# Reshaping a nanobody against an Actinomadura head-tail adaptor protein

The nanobody in this study covered a patch of strands and loops on the head-tail adaptor protein from Actinomadura. The patch was rich in alanine and proline, which offer small nonpolar surfaces for packing.

Target sequence: MGNPVGAVMGLLAATLGPDSLTVIQPGPTDAHGDPAGPDARALVAGCQVQPAGSTENNDSGDTVTTRMRVYAPAYAPVTATSRIEWNTLPWDVEGEPQVWPGPTGAPHHMEFVIVRTTG

Starting nanobody (VHH): EVQLVESGGGVVQPGGSLRLSCVASRIILRLYSMAWYRQTPGNQRDWLATIASNGDTYYADSVKGRFTVSRDNAKNTVYLQMNSLRPEDTALYYCRDEILGYWGQGTLVTVSS

Structure prediction before any mutation:
């Protein structure tokens, strides 16, 4: 083990970063299913967003699906139905966000994948 | 776990005023959109007002001009000021975290002639 203070600081810097995301949930609807109130927005700071690959649709090459892996604070307000705004672009959450434990077994961070399809 | 507790409900005459409070624990309200809803028996909860994280406010047409939503970040509390109350405002009033979807237990407002 190296310097304990330096190792802890390095670990925190490596798992959380300078990225911010906006989490968006659809607003309320009226009895007819039409929008009644505004969409809800929450800023989630202290994230790290990394490439997680891209997939081109083999049918024609017209569609590209880009995936980014997000590392976020353990209590980040993200659900599988959330939409994400990051880098000024809209993204969808793929699958269920998962909370990962740290060395002590306590919640350490949340991971999830965001996807964007273009074409 | 997130807890939202409403208070300030009661009985009031038509034309009267009440101020409802919603105190949150385990979230920082400044970072979230918070909303007020109301429900009468047999009906769905109706949206009334939202205060966004940036402070912008939004109102349903039925309460616009009579109700004001506000936030006190130091107290982690959202308020609903209700003026010019009418008998049809009688309902159970809820606050809600519009991001995570948590609801309070509700506070009853009765406007009786």
């Amino acid at each position: 083990m190296g310097n304990p203070v330096g190792a802890v600081m390095g670990l925190l810097a490596a798992t959380l970063g300078p990225d911010s995301l906006t989490v968006i949930q659809p607003g309320p609807t009226d009895a007819h299913g039409d929008p009644a109130g505004p969409d809800a927005r929450a800023l989630v700071a202290g994230c790290q967003v990394q490439p997680a690959g891209s997939t081109e649709n083999n049918d024609s090459g017209d569609t590209v699906t880009t995936r980014m892996r997000v590392y976020a604070p353990a209590y980040a307000p993200v659900t599988a139905t959330s939409r994400i705004e990051w880098n000024t672009l809209p993204w969808d959450v793929e699958g269920e966000p998962q909370v990962w434990p740290g060395p002590t077994g306590a919640p350490h961070h949340m991971e999830f994948v965001i996807v964007r399809t273009t074409g | 776990e997130v807890q939202l507790v409403e208070s300030g409900g009661g009985v009031v005459q038509p034309g009267g005023s009440l101020r409802l409070s919603c105190v949150a624990s385990r979230i920082i309200l400044r970072l979230y959109s918070m909303a007020w809803y109301r429900q009468t028996p047999g009906n769905q909860r109706d949206w009334l007002a939202t205060i966004a994280s940036n402070g912008d406010t939004y109102y349903a047409d039925s309460v616009k001009g009579r109700f004001t939503v506000s936030r006190d970040n130091a107290k982690n509390t959202v308020y609903l000021q209700m003026n010019s109350l009418r008998p049809e405002d009688t309902a159970l009033y809820y606050c809600r975290d519009e991001i995570l979807g948590y609801w309070g237990q509700g506070t009853l407002v009765t406007v009786s002639s």

Residues are numbered sequentially along each chain, without an antibody numbering scheme. All structures and effects came from comparing computed models, and none was measured.

At the outset, the binder's CDR3 laid Ile99 across target Gln25, Ala40, Arg41, Ala42 and Pro77. Binder Leu100 and Tyr32 also met that proline, and binder Ser33 rested on target Ala40. The binder's Tyr37, Trp47, Thr50 and Tyr58 together covered target loop residues Pro28, Ala36, Gly37 and Pro38. Each variant was built from, and compared with, the best design so far, called the template.

## Ser53Gly and Glu98Asp

Ser53 in CDR2 grazed target Arg41, and Glu98 in CDR3 lightly touched target Gln25, Pro28 and Ala40. For the variant with glycine and aspartate in their places, predicted affinity declined. Gly53 had no lasting contact, and Asp98 no longer reached Pro28. Either a looser CDR2 or a shorter acid could have been responsible.

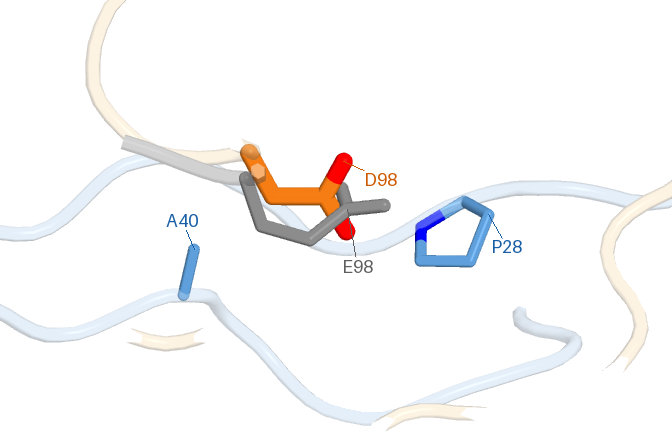
Glu98Asp near target Pro28 and Ala40, with the old side chain in gray, the new one in orange and target residues in blue. Throughout, dashed lines are the polar contacts of just the one model drawn; some don't hold up in repeat predictions, and the text doesn't count them.

## Ser53Asp and Ile99Arg

This variant put charges at Ser53, beside target Arg41, and at Ile99, which bridged the target's strands and Pro77. The computed call was that binding fell sharply. No reliable pose emerged. Arginine was probably costly to bury on such nonpolar ground, although the aspartate may have contributed.

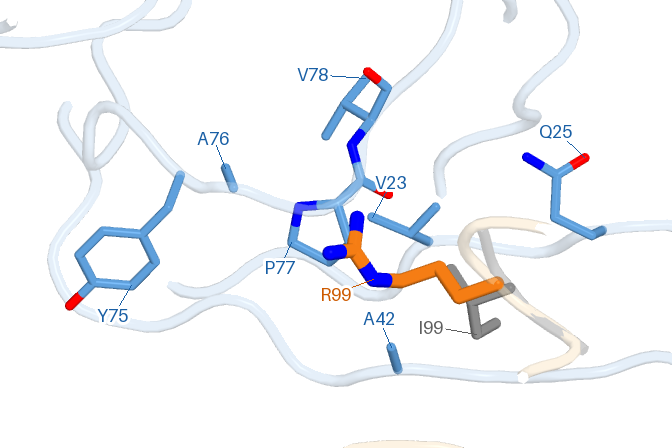
Ile99Arg laid onto the template's pose, near target Val23, Gln25, Ala42 and Pro77.

## Tyr58Gly

Tyr58 in CDR2 lay against target Pro38. The binder bearing glycine there was predicted to stick far less well than the template, and it could not be placed with confidence. Aromatic rings stack well on proline, so removing this one likely cost an anchor, while glycine may also have loosened the backbone.

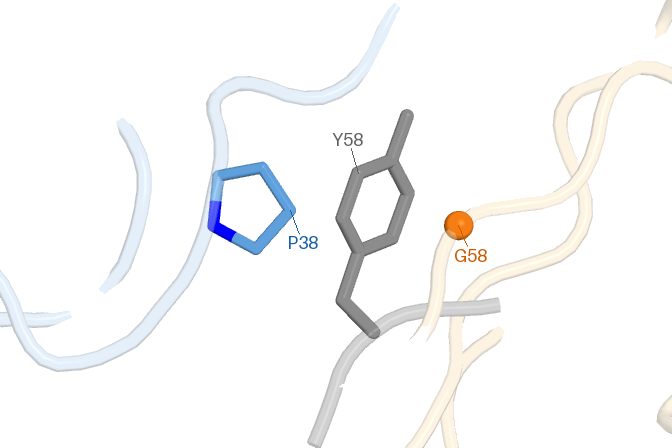
Tyr58Gly beside target Pro38.

## Ser33Val and Leu100Glu

Ser33 in CDR1 touched target Ala40, and Leu100 in CDR3 touched target Pro77. With valine and glutamate substituted, the modelled interface became much weaker, and the binding geometry was uncertain. Valine may have crowded the alanine, or glutamate may have been a poor partner for the proline's nonpolar ring.

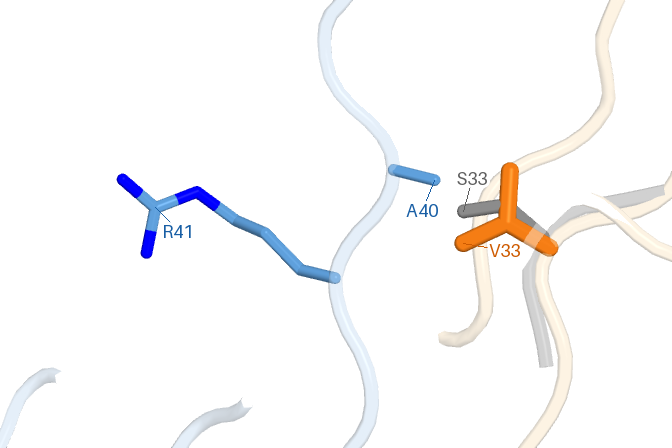
Ser33Val superimposed on the template's pose, near target Ala40 and Arg41.

## Ile99Leu

Besides its broad packing, the binder's Ile99 made a backbone hydrogen bond to target Gln25. Next to the template, the Ile99Leu variant was predicted to bind better. Leucine gave up Gln25 but kept target Ala40, Arg41, Ala42 and Pro77, while framework Gln44 gained contact with target Ala31. Moving the side chain's branch one carbon outward perhaps let it settle more comfortably. This variant became the template.

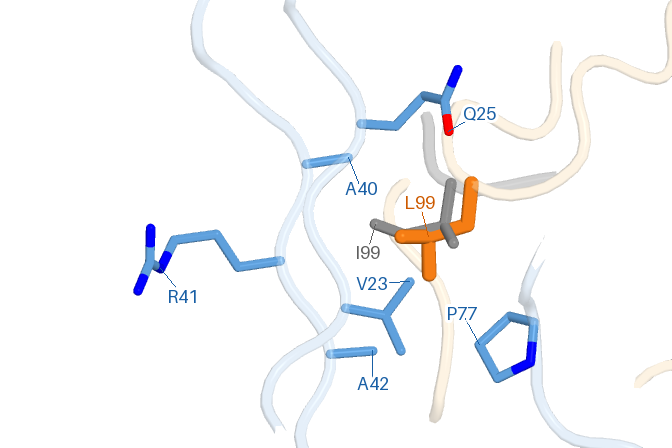
Ile99Leu among target Gln25, Ala40, Arg41, Ala42 and Pro77.

## Ser33Gly and Leu99Tyr

Binder Ser33 and Leu99 both met target Ala40, with the leucine extending to Arg41, Ala42 and Pro77. For the variant carrying glycine and tyrosine, predicted affinity declined steeply, leaving no dependable pose. The tyrosine ring may have been too bulky, and glycine may have removed support from CDR1, but the two effects could not be separated.

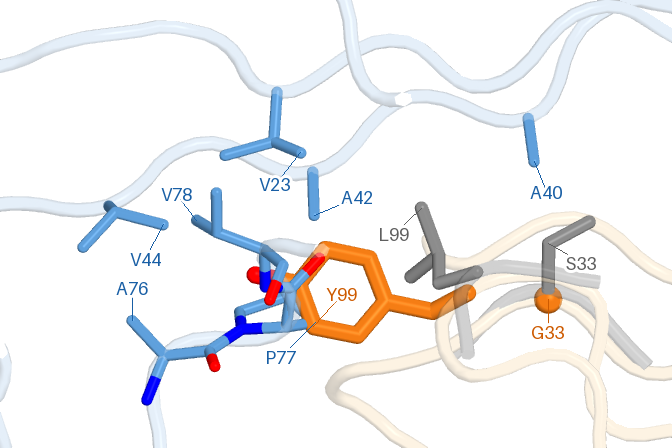
Leu99Tyr and Ser33Gly laid onto the template's pose, near target Val23, Ala40, Ala42 and Pro77.

## Leu31Met and Thr50Asp

Leu31 in CDR1 brushed target Ala42, and Thr50 in CDR2 sat against target Pro38. With methionine and aspartate in their places, the computed verdict was that binding stayed about flat. Met31 skimmed the target strand from Arg41 to Val44, Asp50 kept Pro38, and binder Leu99 picked up target Val23. The added contacts were possibly too light to matter, or were offset by the new charge. Neither substitution was kept.

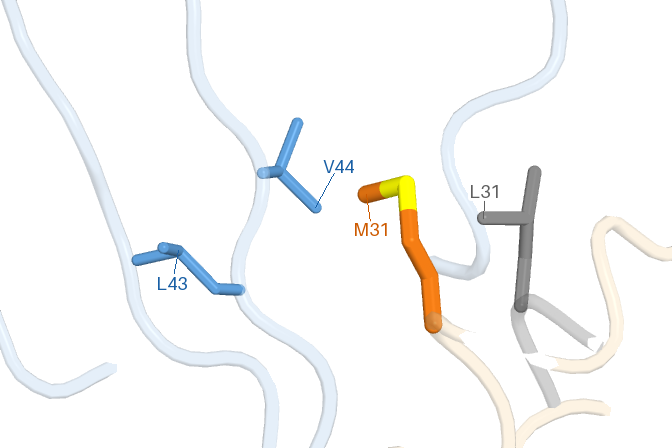
Leu31Met beside target Leu43 and Val44.

## Tyr58Phe and Leu99Lys

These substitutions took the hydroxyl from Tyr58, the partner of target Pro38, and put a charge where Leu99 lay between target Ala40 and Pro77. The binder bearing both was expected to hold far more weakly than the template. Its placement was unresolved. Since phenylalanine preserved the ring, lysine was the likelier cause, echoing the earlier arginine variant.

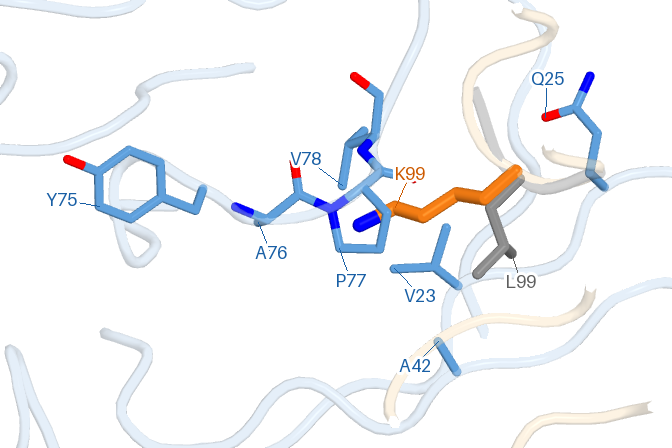
Leu99Lys overlaid on the template's pose, near target Val23, Gln25, Ala42 and Pro77.

## Ser53Thr and Leu100Arg

Binder Ser53 made only glancing contact with target Arg41, while Leu100 leaned on target Pro77. Under Ser53Thr and Leu100Arg, the predicted interface became stronger. Thr53 remained marginal, but Arg100 kept the proline contact and added a hydrogen bond to the backbone of target Tyr75. Arginine plausibly suited this spot because its carbon chain can pack while its tip donates to a carbonyl. Both substitutions entered the template.

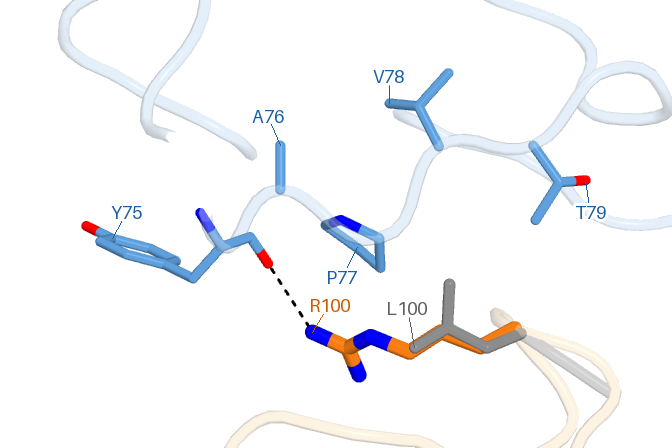
Leu100Arg beside the target stretch from Tyr75 to Thr79.

## Arg100Leu

This substitution returned Arg100, which engaged target Tyr75 and Pro77, to leucine while leaving binder Thr53 in place. Compared with the template, the variant bound worse in the prediction. Leucine still met Pro77, but the hydrogen bond was gone. The reversal isolated a benefit of arginine, most likely that bond.

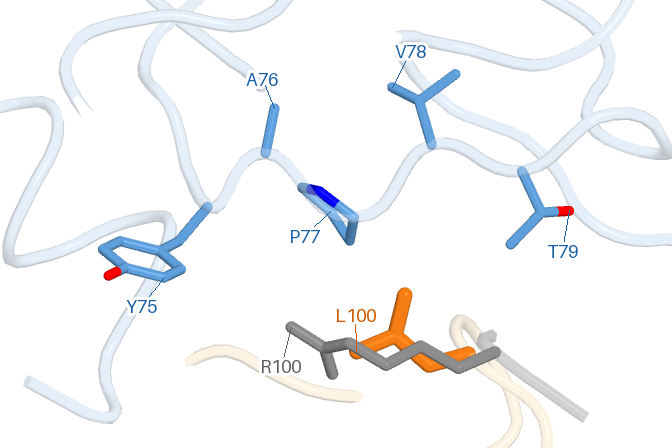
Arg100Leu near target Tyr75, Ala76 and Pro77.

## Arg100Asp

Aspartate replaced the same arginine, which spanned target Pro77 and the Tyr75 backbone. For this variant, computed affinity dropped a long way. Asp100 retained only the proline contact. A short carboxylate cannot donate the hydrogen bond and may be repelled by backbone carbonyls, which would also fit the earlier variant containing Leu100Glu.

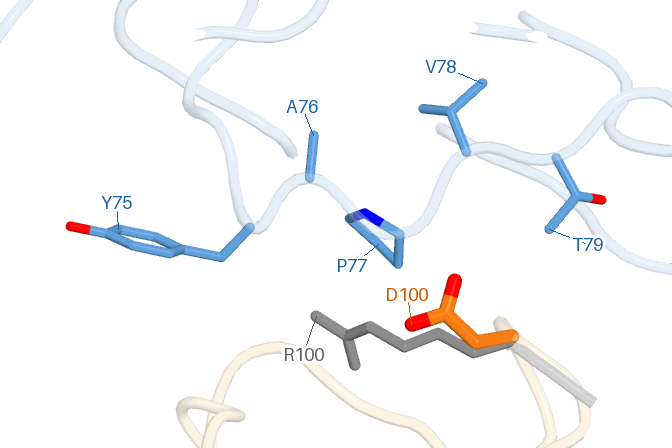
Arg100Asp near target Tyr75, Pro77 and Thr79.

## Glu98Val

Binder Glu98 only skirted target Gln25, Pro28 and Ala40. The call for valine there was that predicted binding went far down, with no trustworthy pose. Such faint contacts did not explain the loss. Glutamate may instead have helped to shape CDR3.

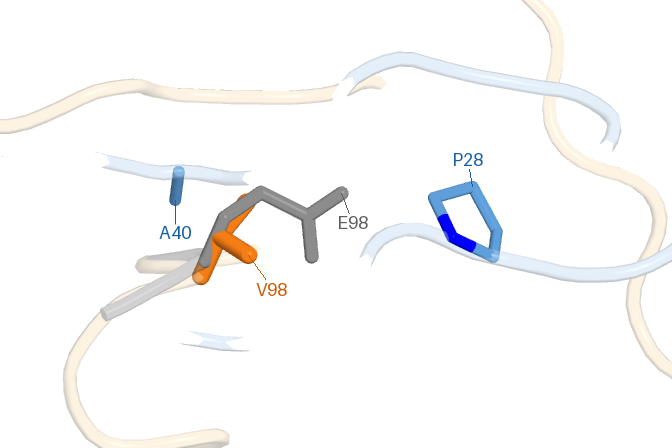
Glu98Val laid onto the template's pose, near target Pro28 and Ala40.

## Leu99Ile

In this template, Leu99 rested on target Ala40, Arg41 and Pro77. The binder with isoleucine restored was predicted to stick much worse than the template. Its pose shifted, with Ile99 adding target Gln25 and Ala42, and binder Arg100 pressing on target Tyr75. More contacts thus did not mean a better fit. Branching next to the backbone may have forced CDR3 into a less favorable position.

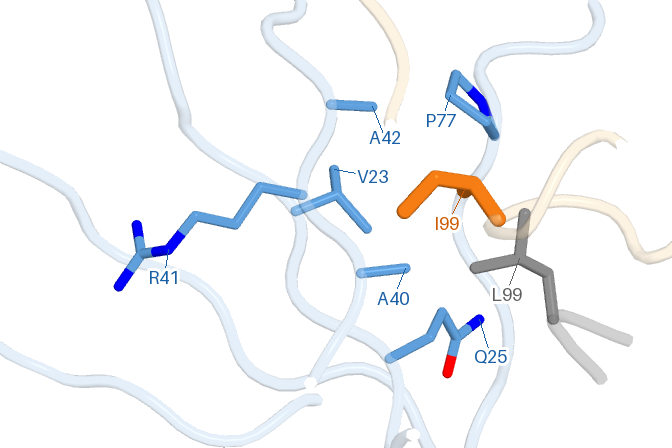
Leu99Ile among target Gln25, Ala40, Arg41, Ala42 and Pro77.

## Ser33Ile

Binder Ser33, against target Ala40, was changed alone to isoleucine. Under this substitution, the modelled interface became far weaker, and no convincing arrangement was found. The gap facing the target strand was probably too narrow for a large branched side chain.

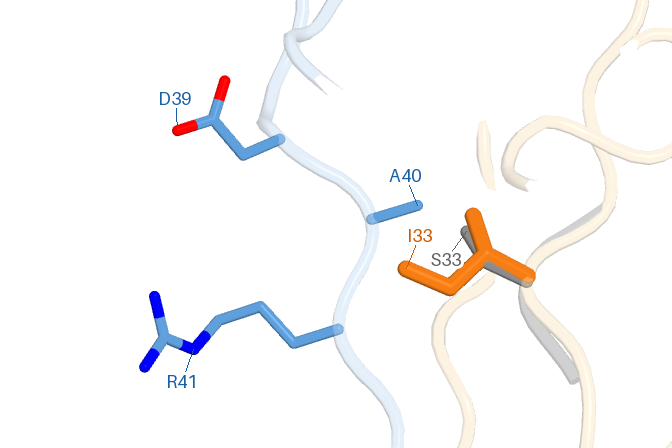
Ser33Ile superimposed on the template's pose, near target Asp39, Ala40 and Arg41.

## Ser33Leu

Leucine, which branches farther from the backbone, then replaced the serine facing target Ala40. Next to the template, this variant was computed to bind far worse, and its pose was uncertain. Every variant that replaced Ser33 had now fared badly, suggesting a need for small size and, if glycine contributed to its own variant's loss, for serine's hydroxyl or firmer backbone.

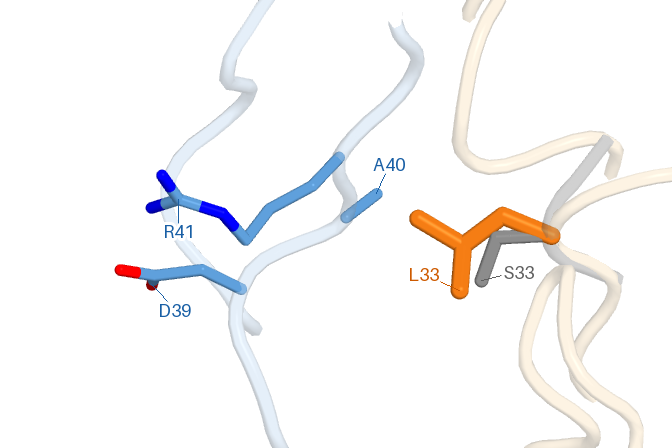
Ser33Leu overlaid on the template's pose, near target Asp39, Ala40 and Arg41.

## Thr50Pro and Glu98Asp

Binder Thr50 contacted target Pro38, and Glu98 lay at the fringe of target Gln25, Pro28 and Ala40. For the variant with proline and aspartate, predicted affinity fell heavily, and no clear binding mode remained. Proline lacks a backbone amide hydrogen and may have distorted the start of CDR2. Glu98Asp, present in an earlier losing pair, could have shared the blame.

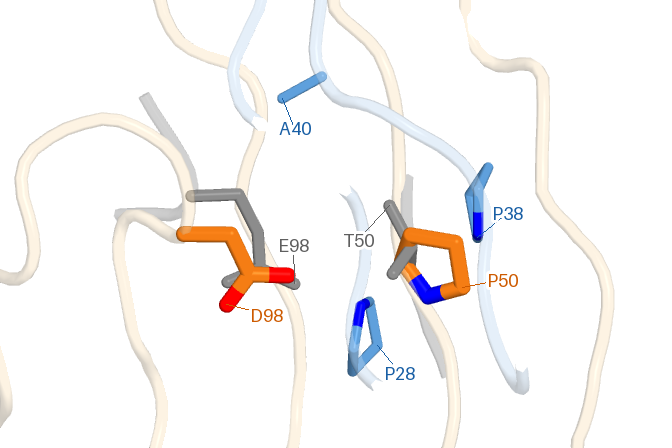
Glu98Asp and Thr50Pro near target Pro28, Pro38 and Ala40.

## Leu99Met

Flexible, unbranched methionine replaced the leucine lying on target Ala40, Arg41 and Pro77. The computed result was that binding went down. Met99 kept those partners and added target Val23, Ala42 and a backbone hydrogen bond to Gln25. Binder Ile28 and Arg30 also reached target Met9. However, binder Arg100 lost its bond to target Tyr75 while gaining contact with Thr79, and that loss may have outweighed the gains.

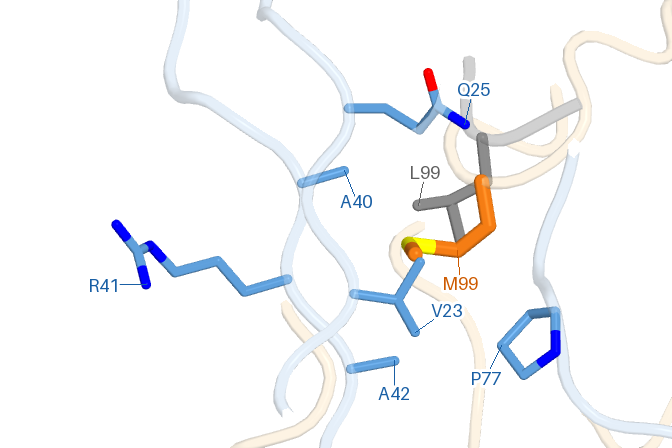
Leu99Met among target Val23, Gln25, Ala40, Ala42 and Pro77.

## Tyr32Trp and Asp56Glu

By this stage, neither Tyr32 in CDR1 nor Asp56 in CDR2 touched the target consistently. The binder bearing tryptophan and glutamate there was predicted to stick better than the template. Trp32 nestled against target Ala42, Tyr75 and Pro77 and hydrogen-bonded to the Tyr75 backbone. Binder Leu29 also gained Tyr75, and binder Leu99 gained target Ile24 and Gln25.

Glu56 formed no stable contact, so the larger indole ring, with its hydrogen bond donor, was the likelier source of the gain, although it was never tested alone. Both substitutions were kept.

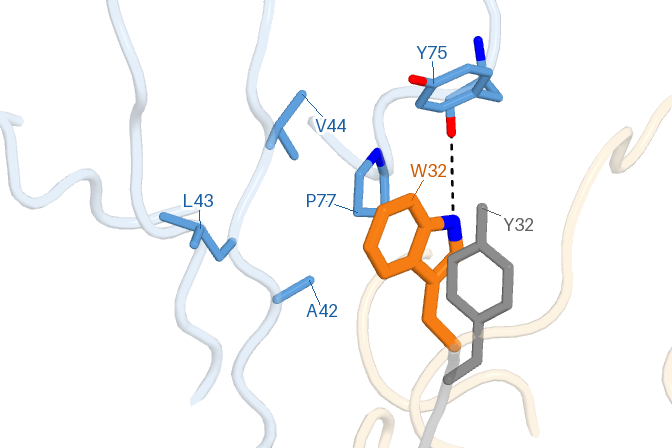
Tyr32Trp near target Ala42, Val44, Tyr75 and Pro77.

## What this target wants from a binder

The best design overall combined Tyr32Trp, Ser53Thr, Asp56Glu, Ile99Leu and Leu100Arg. Its interface was modelled with confidence, and its predicted binding was far better than that of the starting nanobody.

Final sequence: EVQLVESGGGVVQPGGSLRLSCVASRIILRLWSMAWYRQTPGNQRDWLATIATNGETYYADSVKGRFTVSRDNAKNTVYLQMNSLRPEDTALYYCRDELRGYWGQGTLVTVSS

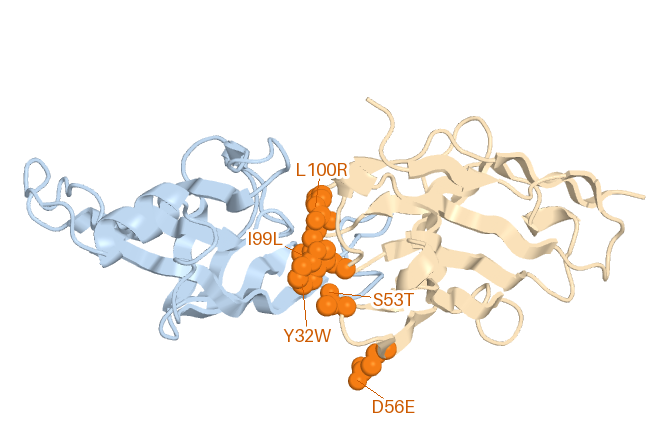
The final complex, with the target in pale blue, the binder in pale orange and the side chains that differ from the start as orange spheres.

The predictions favored a nonpolar center bordered by hydrogen bonds to the target's backbone. At binder position 99, leucine suited the surface between the target's strands and Pro77 better than isoleucine or methionine. Arginine at 100 and, probably, tryptophan at 32 served well by both covering target Pro77 and bonding to the Tyr75 backbone. Binder Thr53 ended up bonded to the backbone of target Arg41, though its own contribution was never isolated.

The models also favored keeping the binder's small Ser33 against target Ala40, an aromatic ring at 58 against target Pro38, and glutamate at 98 despite its light contacts. Framework Tyr37 and Trp47 stayed on the target's loop and were never varied. The predictions argued against bulk at 33, glycine at 58, valine at 98 and an acid at 100. On the weaker evidence of paired substitutions, they also disfavored proline at 50 and a positive charge or aromatic ring at 99.